Side-chain replacements in a minibinder against a DUF1993 domain-containing protein

A binder at this site has to cover a surface on which hydrophobic side chains and charged groups lie close together. Burying the former is usually favorable, whereas burying the latter costs hydration that a polar partner must repay. The target is a DUF1993 domain-containing protein from Methylophilus, possibly a single domain of it, and the binder is a 63-residue miniprotein. All structures and binding effects described here are computed from models, not measured.

Target sequence: MHLYDVSIAPLIRNLENLRHILQQGEEYAEQKKVAPEVLLNSRLFVDMYPLIKQVQLVSDMSKGAGARLASLEIPQYADDETSFEMLYARIDKTVEFLMQIQPAQLEGAASKEVVLTIRKVDLTFSGLDYLEKWAMPNVYFHTTTAYNILRHLGVPLGKTDYLGQKR

Starting binder sequence: GLLQFSTDELERMLQALEAGDVDSPEAQEALDELAKVNLYEVSEEEEVAFAIETIRWILEQRQ

Computed backbone of the complex, before any changes:
Amino acid sequence: MHLYDVSIAPLIRNLENLRHILQQGEEYAEQKKVAPEVLLNSRLFVDMYPLIKQVQLVSDMSKGAGARLASLEIPQYADDETSFEMLYARIDKTVEFLMQIQPAQLEGAASKEVVLTIRKVDLTFSGLDYLEKWAMPNVYFHTTTAYNILRHLGVPLGKTDYLGQKR
Amino acid sequence: GLLQFSTDELERMLQALEAGDVDSPEAQEALDELAKVNLYEVSEEEEVAFAIETIRWILEQRQ
Repeated sequence: MHLYDVSIAPLIRNLENLRHILQQGEEYAEQKKVAPEVLLNSRLFVDMYPLIKQVQLVSDMSKGAGARLASLEIPQYADDETSFEMLYARIDKTVEFLMQIQPAQLEGAASKEVVLTIRKVDLTFSGLDYLEKWAMPNVYFHTTTAYNILRHLGVPLGKTDYLGQKR
Repeated sequence: GLLQFSTDELERMLQALEAGDVDSPEAQEALDELAKVNLYEVSEEEEVAFAIETIRWILEQRQ
């Protein structure tokens, strides 16, 4: 089992599943004649981030994980999305970046040091601990939150939309 | 979360955040409570903006 198969590959798959979830949300808004902004600005509670920000965070954490493990500079994306189409473009750009990472670029990544600065505090991980304890849990957390925002609004999502259909 | 605070407490937090007094006890308490919910790699500027938006919404609902 290569580190790529438990990092880059599932990050790409998760982003593609999120894209599918959002497309169902957009279709639902059209069918119900609801302005897309209503879905995009919805949140599960007042002190939680809205759908747009959840998607931006999935993108940021996915590209951040890939770049850190591959020892690449993290691409910087503006947080300026206002439409489903712009969110699709952000996801597609994130997938494109991750797809350029080759398995050889992850050589030694599991044992190298990864440092994150959160609210002025440095958190230090091995690359494997970073992946398992921080990056993947956070990516799934925000993807699930995006799913649940839409599901709570009535979008007819099921678990297979989140896990991805077998194809 | 921020709903635990009284209207007066939220107003003091909002005033501190809007004045840019991020290091004040009031601003830090609001940011700490939101961090319990959100804990992300976001800038201080984004945290402050979100806190202001959230407090304003809560205060508007209480009127």

In the starting model, the binder's third helix lies along a target loop that includes V46, D47, M48 and Y49. Binder loop residues 38 to 41 reach target Y49, L57, R68, I118 and W134, and acidic binder residues pair with target R43, K53, R68, R119 and K120. Every replacement is in the binder. Each variant is built on and compared with the reference, the best design up to that point.

Under V37H, the interface is predicted to become neither stronger nor weaker. Valine, in the second helix, rests against target D47, while histidine gives up that contact and only grazes target F141. The model tolerates the exchange, and the reference keeps valine.

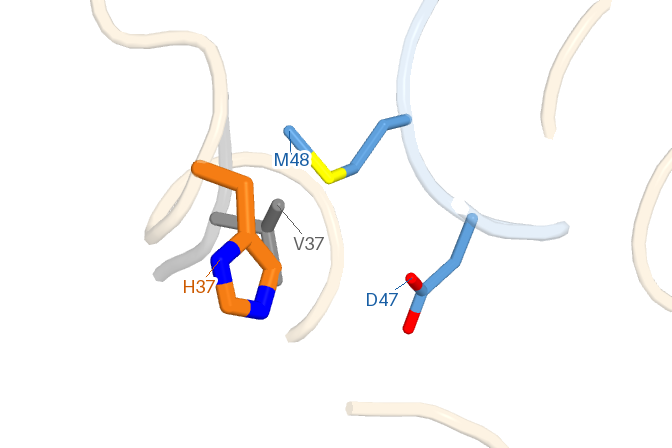
V37H near target D47 and M48, with the old side chain in gray, the new one in orange and target residues in blue. Only one of the repeated predictions is pictured each time, with dashes for its possible hydrogen bonds; the text goes by what most predictions agree on, which may be fewer bonds.

In the model, W57I appears to boost binding, and this variant becomes the reference. Both side chains reach from the third helix to target V46, so the contacts alone do not explain the gain. A compact aliphatic group may fit against the small valine more easily than a broad indole ring does.

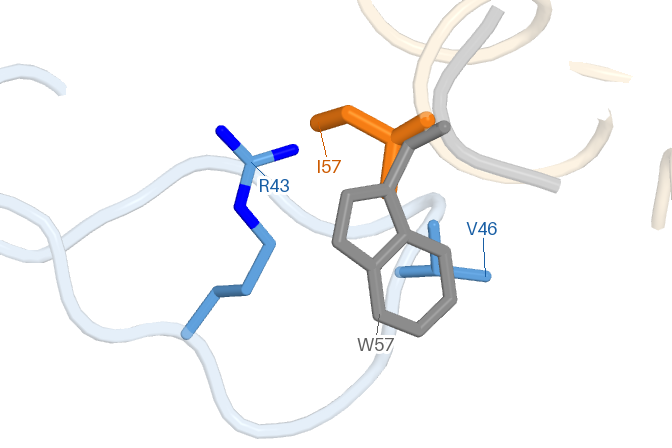
W57I with target R43 and V46.

The D32E variant is expected to bind just as the reference does. Aspartate in the second helix forms a salt bridge with target R119, whereas glutamate, with the same charge on a longer arm, makes only marginal contact. This particular bridge seems dispensable, perhaps because binder E47 also pairs with the arginine. Aspartate stays.

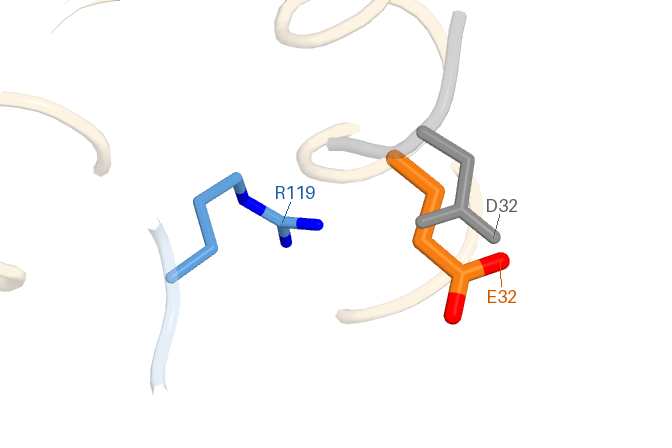
D32E beside target R119.

Where T54D is made, predicted affinity slips. Threonine in the third helix lies against target V46 and D47, but aspartate retains only the D47 contact. The likely costs are the loss of a methyl group next to the valine and the placement of a carboxylate beside another acid. The replacement is discarded.

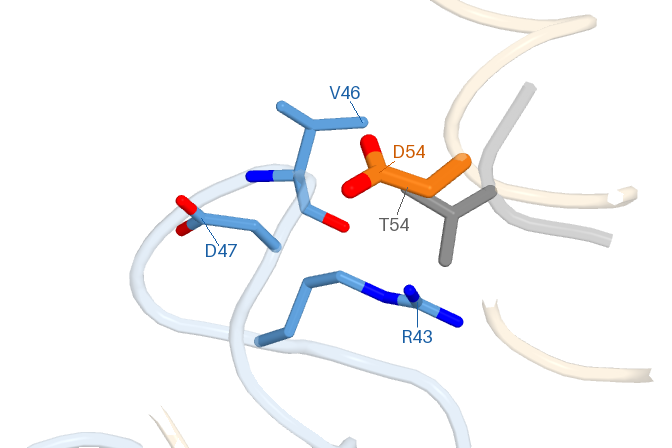
T54D with target R43, V46 and D47.

E47M seems neutral for modelled binding and is not carried forward. The third-helix glutamate runs alongside target R119 and forms a salt bridge with it, while the uncharged methionine hardly reaches it. Binder A35 also loses contact with the arginine, but binder Q28 gains a hydrogen bond to it. The flexible arginine may simply find a compensating partner.

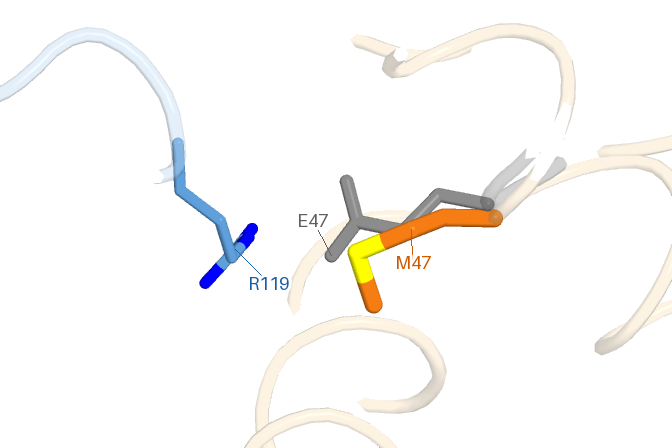
E47M beside target R119.

Under L3I, the computed interface is about as strong as before. Leucine, in the binder's N-terminal loop, touches target F45 and V46 in the current reference, and its isomer makes no consistent contact with the target. This packing apparently contributes little, and leucine remains.

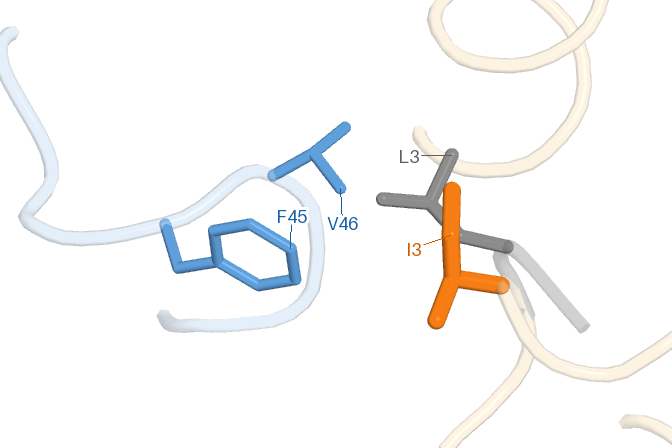
L3I with target F45 and V46.

L31E appears to be neutral in the predictions. Both leucine and glutamate sit in the second helix at the very edge of contact with target R119. The added negative charge could in principle pair with the arginine, but no salt bridge forms, and the reference is unchanged.

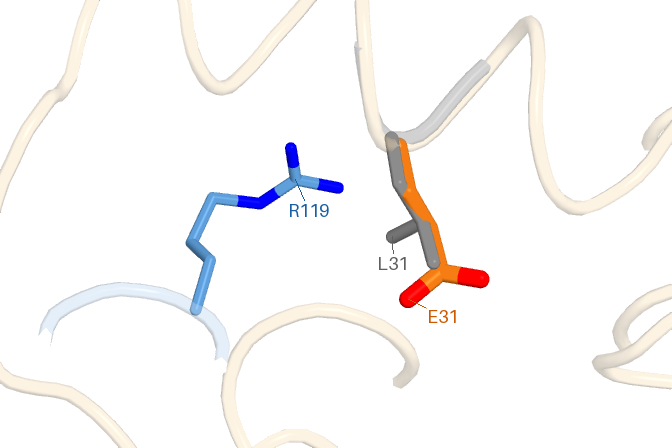
L31E near target R119.

The G1K variant should, by the model, bind much as the reference does. The terminal glycine brushes target D47, and lysine finds no lasting partner, despite carrying the opposite charge to that aspartate. A chain end is probably too mobile to hold such a pair. Glycine is retained.

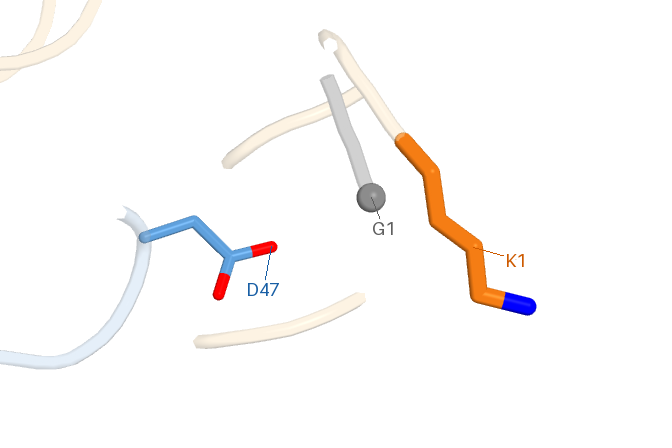
G1K near target D47.

Where L39Y and T54V are made together, predicted affinity climbs, and both enter the reference. In the binder loop, leucine contacts target W134, while the larger tyrosine spans both W134 and I118. At position 54, valine keeps threonine's contacts with target V46 and D47 but has a methyl in place of the hydroxyl. Either change could improve hydrophobic burial, and this variant cannot divide the credit between them.

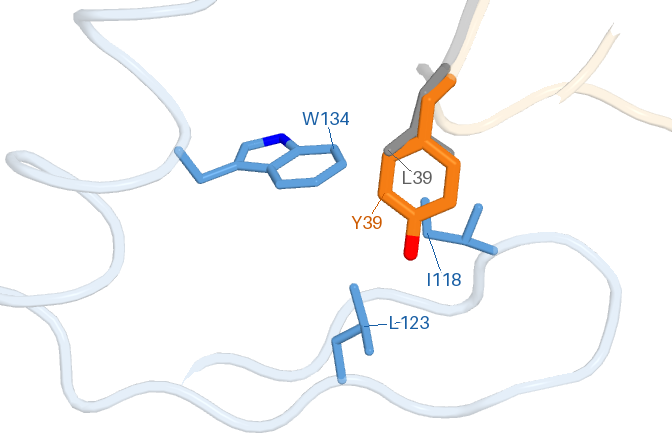
L39Y with target I118, L123 and W134.

Y40D seems to help modelled binding by a large margin, and it is carried forward. The loop tyrosine hydrogen-bonds to target Y49 and lies against Y49, L57 and M61. Aspartate gives all of this up for a hydrogen bond to target H142, and binder E41 loses a contact with target L116. A short carboxylate may be especially well matched to the histidine, more so if the imidazole carries some positive charge. The tyrosine may also have been a crowded fit, although the contacts do not establish that.

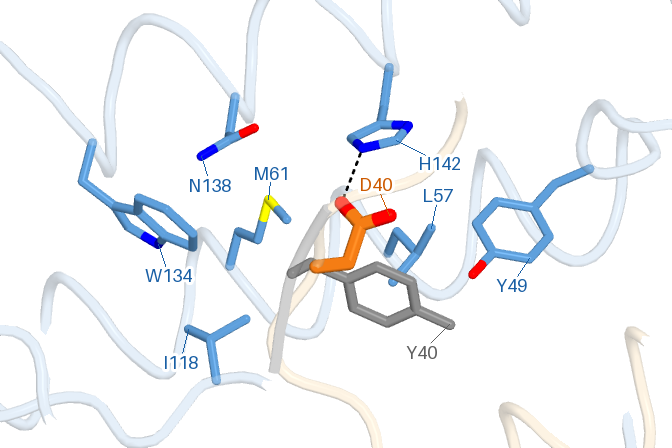
Y40D with target Y49, L57, M61, I118, W134, N138 and H142.

Under E41Q, the interface is predicted to weaken. Glutamate in the binder loop forms a salt bridge with target R68 and rests against target I118. Glutamine, nearly identical in shape, keeps the I118 contact but offers the arginine only a neutral hydrogen bond. The charge itself therefore seems to matter, and glutamate stays.

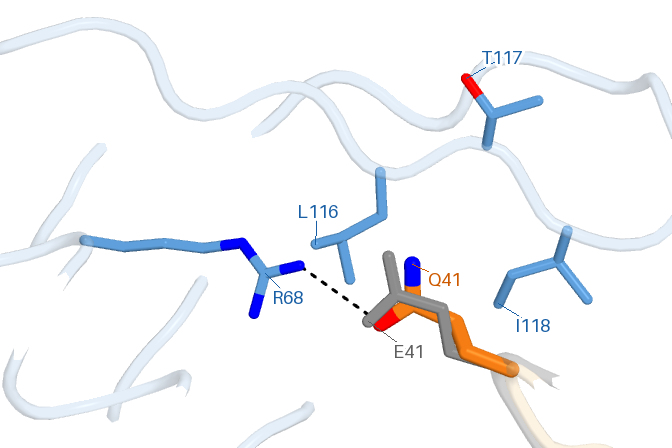
E41Q with target R68, L116, T117 and I118.

In the model, E46D appears to leave binding unchanged. Glutamate in the third helix bridges to target K53 while also sitting near the negatively charged target D79. The shorter aspartate loses the bridge and remains near D79. An exposed ion pair with an acid close by may be worth little to begin with. The reference keeps glutamate.

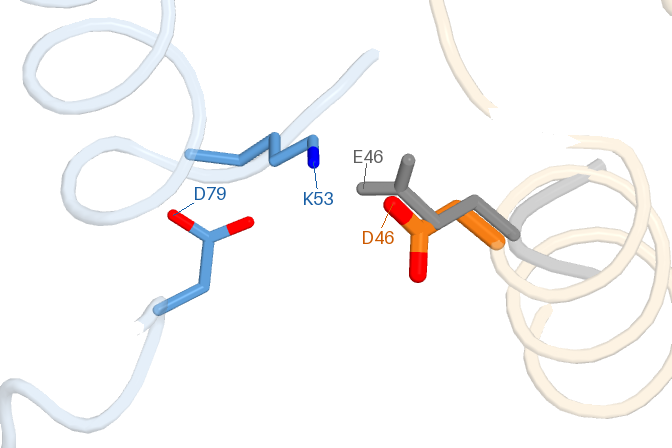
E46D with target K53 and D79.

The N38Y variant is expected to bind less avidly than the reference. The loop asparagine hydrogen-bonds to the backbone of target D47 and touches target Y49. Tyrosine instead hydrogen-bonds to the Y49 backbone and to Q54 of the target, and presses against M48, Y49, F141 and H142. The wider contact does not pay, possibly because the D47 backbone bond positions the loop, or because the ring crowds the histidine that binder D40 engages. Asparagine remains.

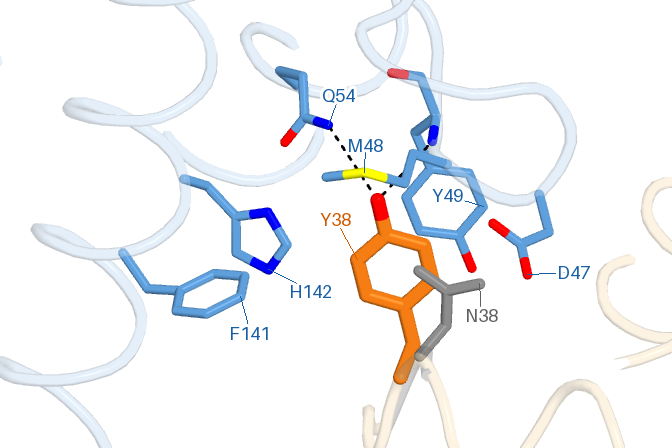
N38Y with target D47, M48, Y49, Q54, F141 and H142.

Where D40Q and V54S are combined, predicted affinity falls sharply, and neither is kept. Glutamine preserves the hydrogen bond to target H142 and adds contact with target L57, but it is longer than aspartate and uncharged. Serine exchanges valine's packing against target V46 and D47 for a hydrogen bond to the V46 backbone. Elsewhere, the binder's L2 backbone and L34 gain contacts with target D47, and binder Q28 hydrogen-bonds to target R119, without rescuing the variant. Loss of charge at 40, loss of nonpolar surface at 54, or both could be responsible.

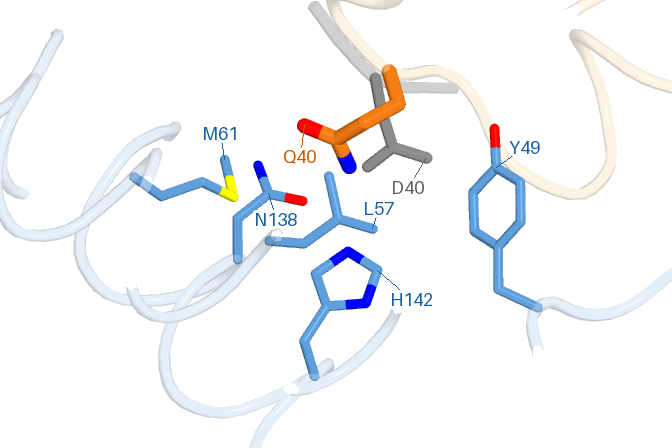
D40Q with target Y49, L57, M61, N138 and H142.

The pair D32Y and I57V seems to hurt modelled binding, so the reference stands. Tyrosine gives up the salt bridge to target R119 and scarcely contacts it. Valine still meets target V46, though with one carbon fewer than isoleucine. Because D32E lost the same bridge at no evident cost, the smaller residue at 57 or the bulky ring at 32 is a likelier cause, but the two are not separated.

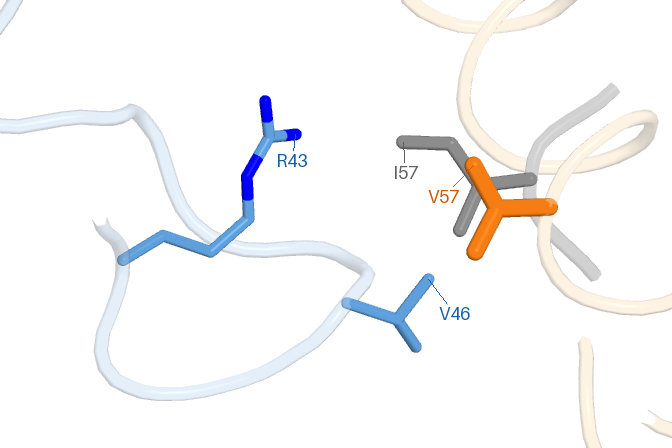
I57V with target R43 and V46.

Under L31Y and V37Y together, the computed interface becomes weaker. Tyrosine at 31 is as remote from target R119 as leucine was, and tyrosine at 37 only skims target D47, against which valine sits closely. The second helix thus gains aromatic bulk without gaining a partner. The loss cannot be assigned to either replacement, and both are dropped.

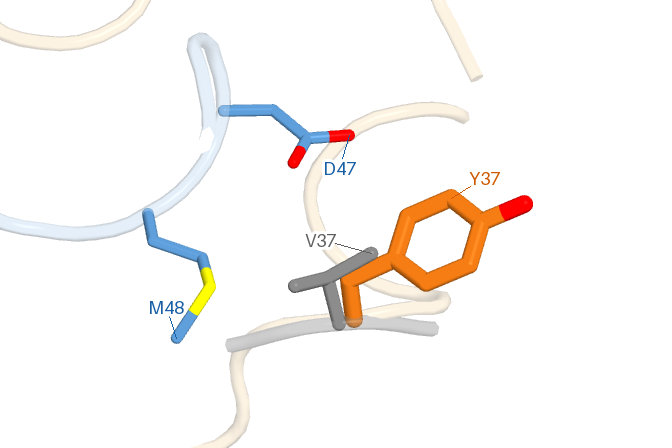
V37Y with target D47 and M48.

L3I, now made on the updated reference, again appears neutral in the predictions. Leucine rests on target F45, isoleucine makes only glancing contact with it, and binder L34 picks up a contact with target D47. The result agrees with the view that this terminal packing is peripheral, and leucine is kept.

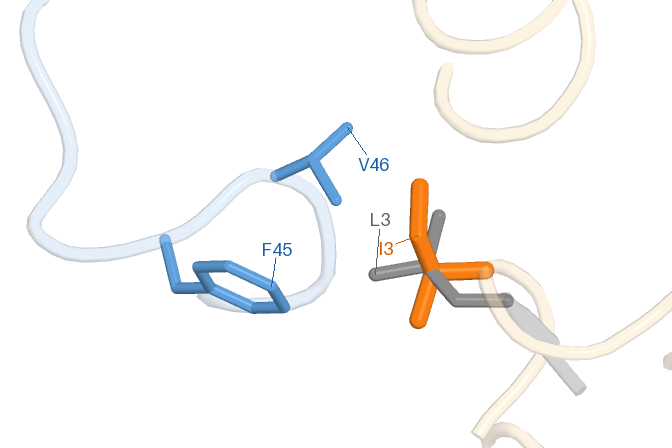
L3I on the updated reference, with target F45 and V46.

The V37M variant should, by the model, bind less avidly than the reference and is not adopted. The long, flexible methionine keeps only a trace of valine's contact with target D47. Histidine lost that contact without penalty in the starting design, so the lost contact alone does not explain the decline. The shape of methionine or the changes since made around it may matter.

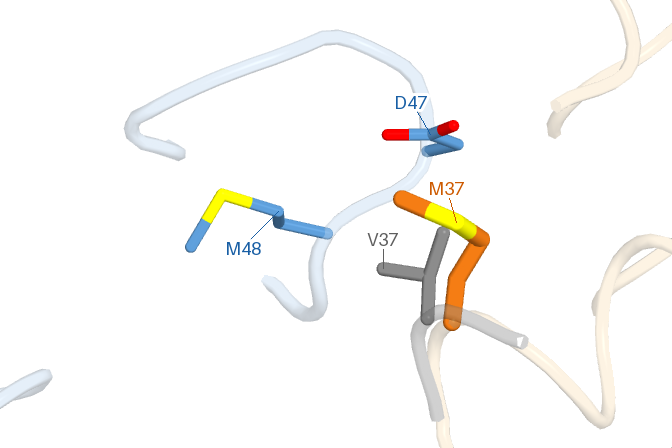
V37M with target D47 and M48.

The best design overall carries L39Y, Y40D, T54V and W57I. Its predicted binding is far better than that of the starting design, and its interface is modelled with confidence.

Final binder sequence: GLLQFSTDELERMLQALEAGDVDSPEAQEALDELAKVNYDEVSEEEEVAFAIEVIRIILEQRQ

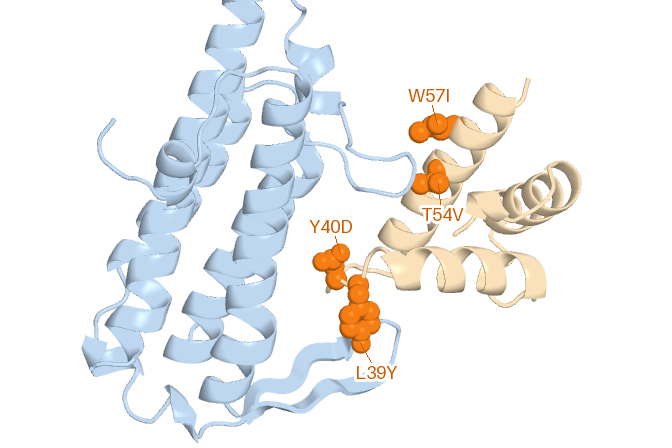
The final complex, with the target in pale blue, the binder in pale orange and the side chains that differ from the start as orange spheres.

The predictions favor a binder whose loop at 38 to 41 matches the target residue by residue. That means a small amide at 38 for the backbone of target D47, a short acid at 40 for target H142, and a negative charge at 41 for target R68. Tyrosine at 39, across target I118 and W134, belongs to the best design, although its benefit is seen only together with valine at 54. On the third helix, the model prefers branched aliphatic residues facing target V46, with valine at 54 and isoleucine at 57, alongside the untested binder F50 and I58. Valine remains the safest choice at 37.

Binder positions 1 and 3, and the individual salt bridges from 32, 46 and 47, tolerate the single replacements tried, as does position 31, but none yields a predicted gain. The predictions argue against an acid at 54 beside target D47, a neutral amide at 41, methionine at 37 and tyrosine at 38 or 40. At those last two positions, a small, well-placed polar group is favored over a large ring that touches more of the target.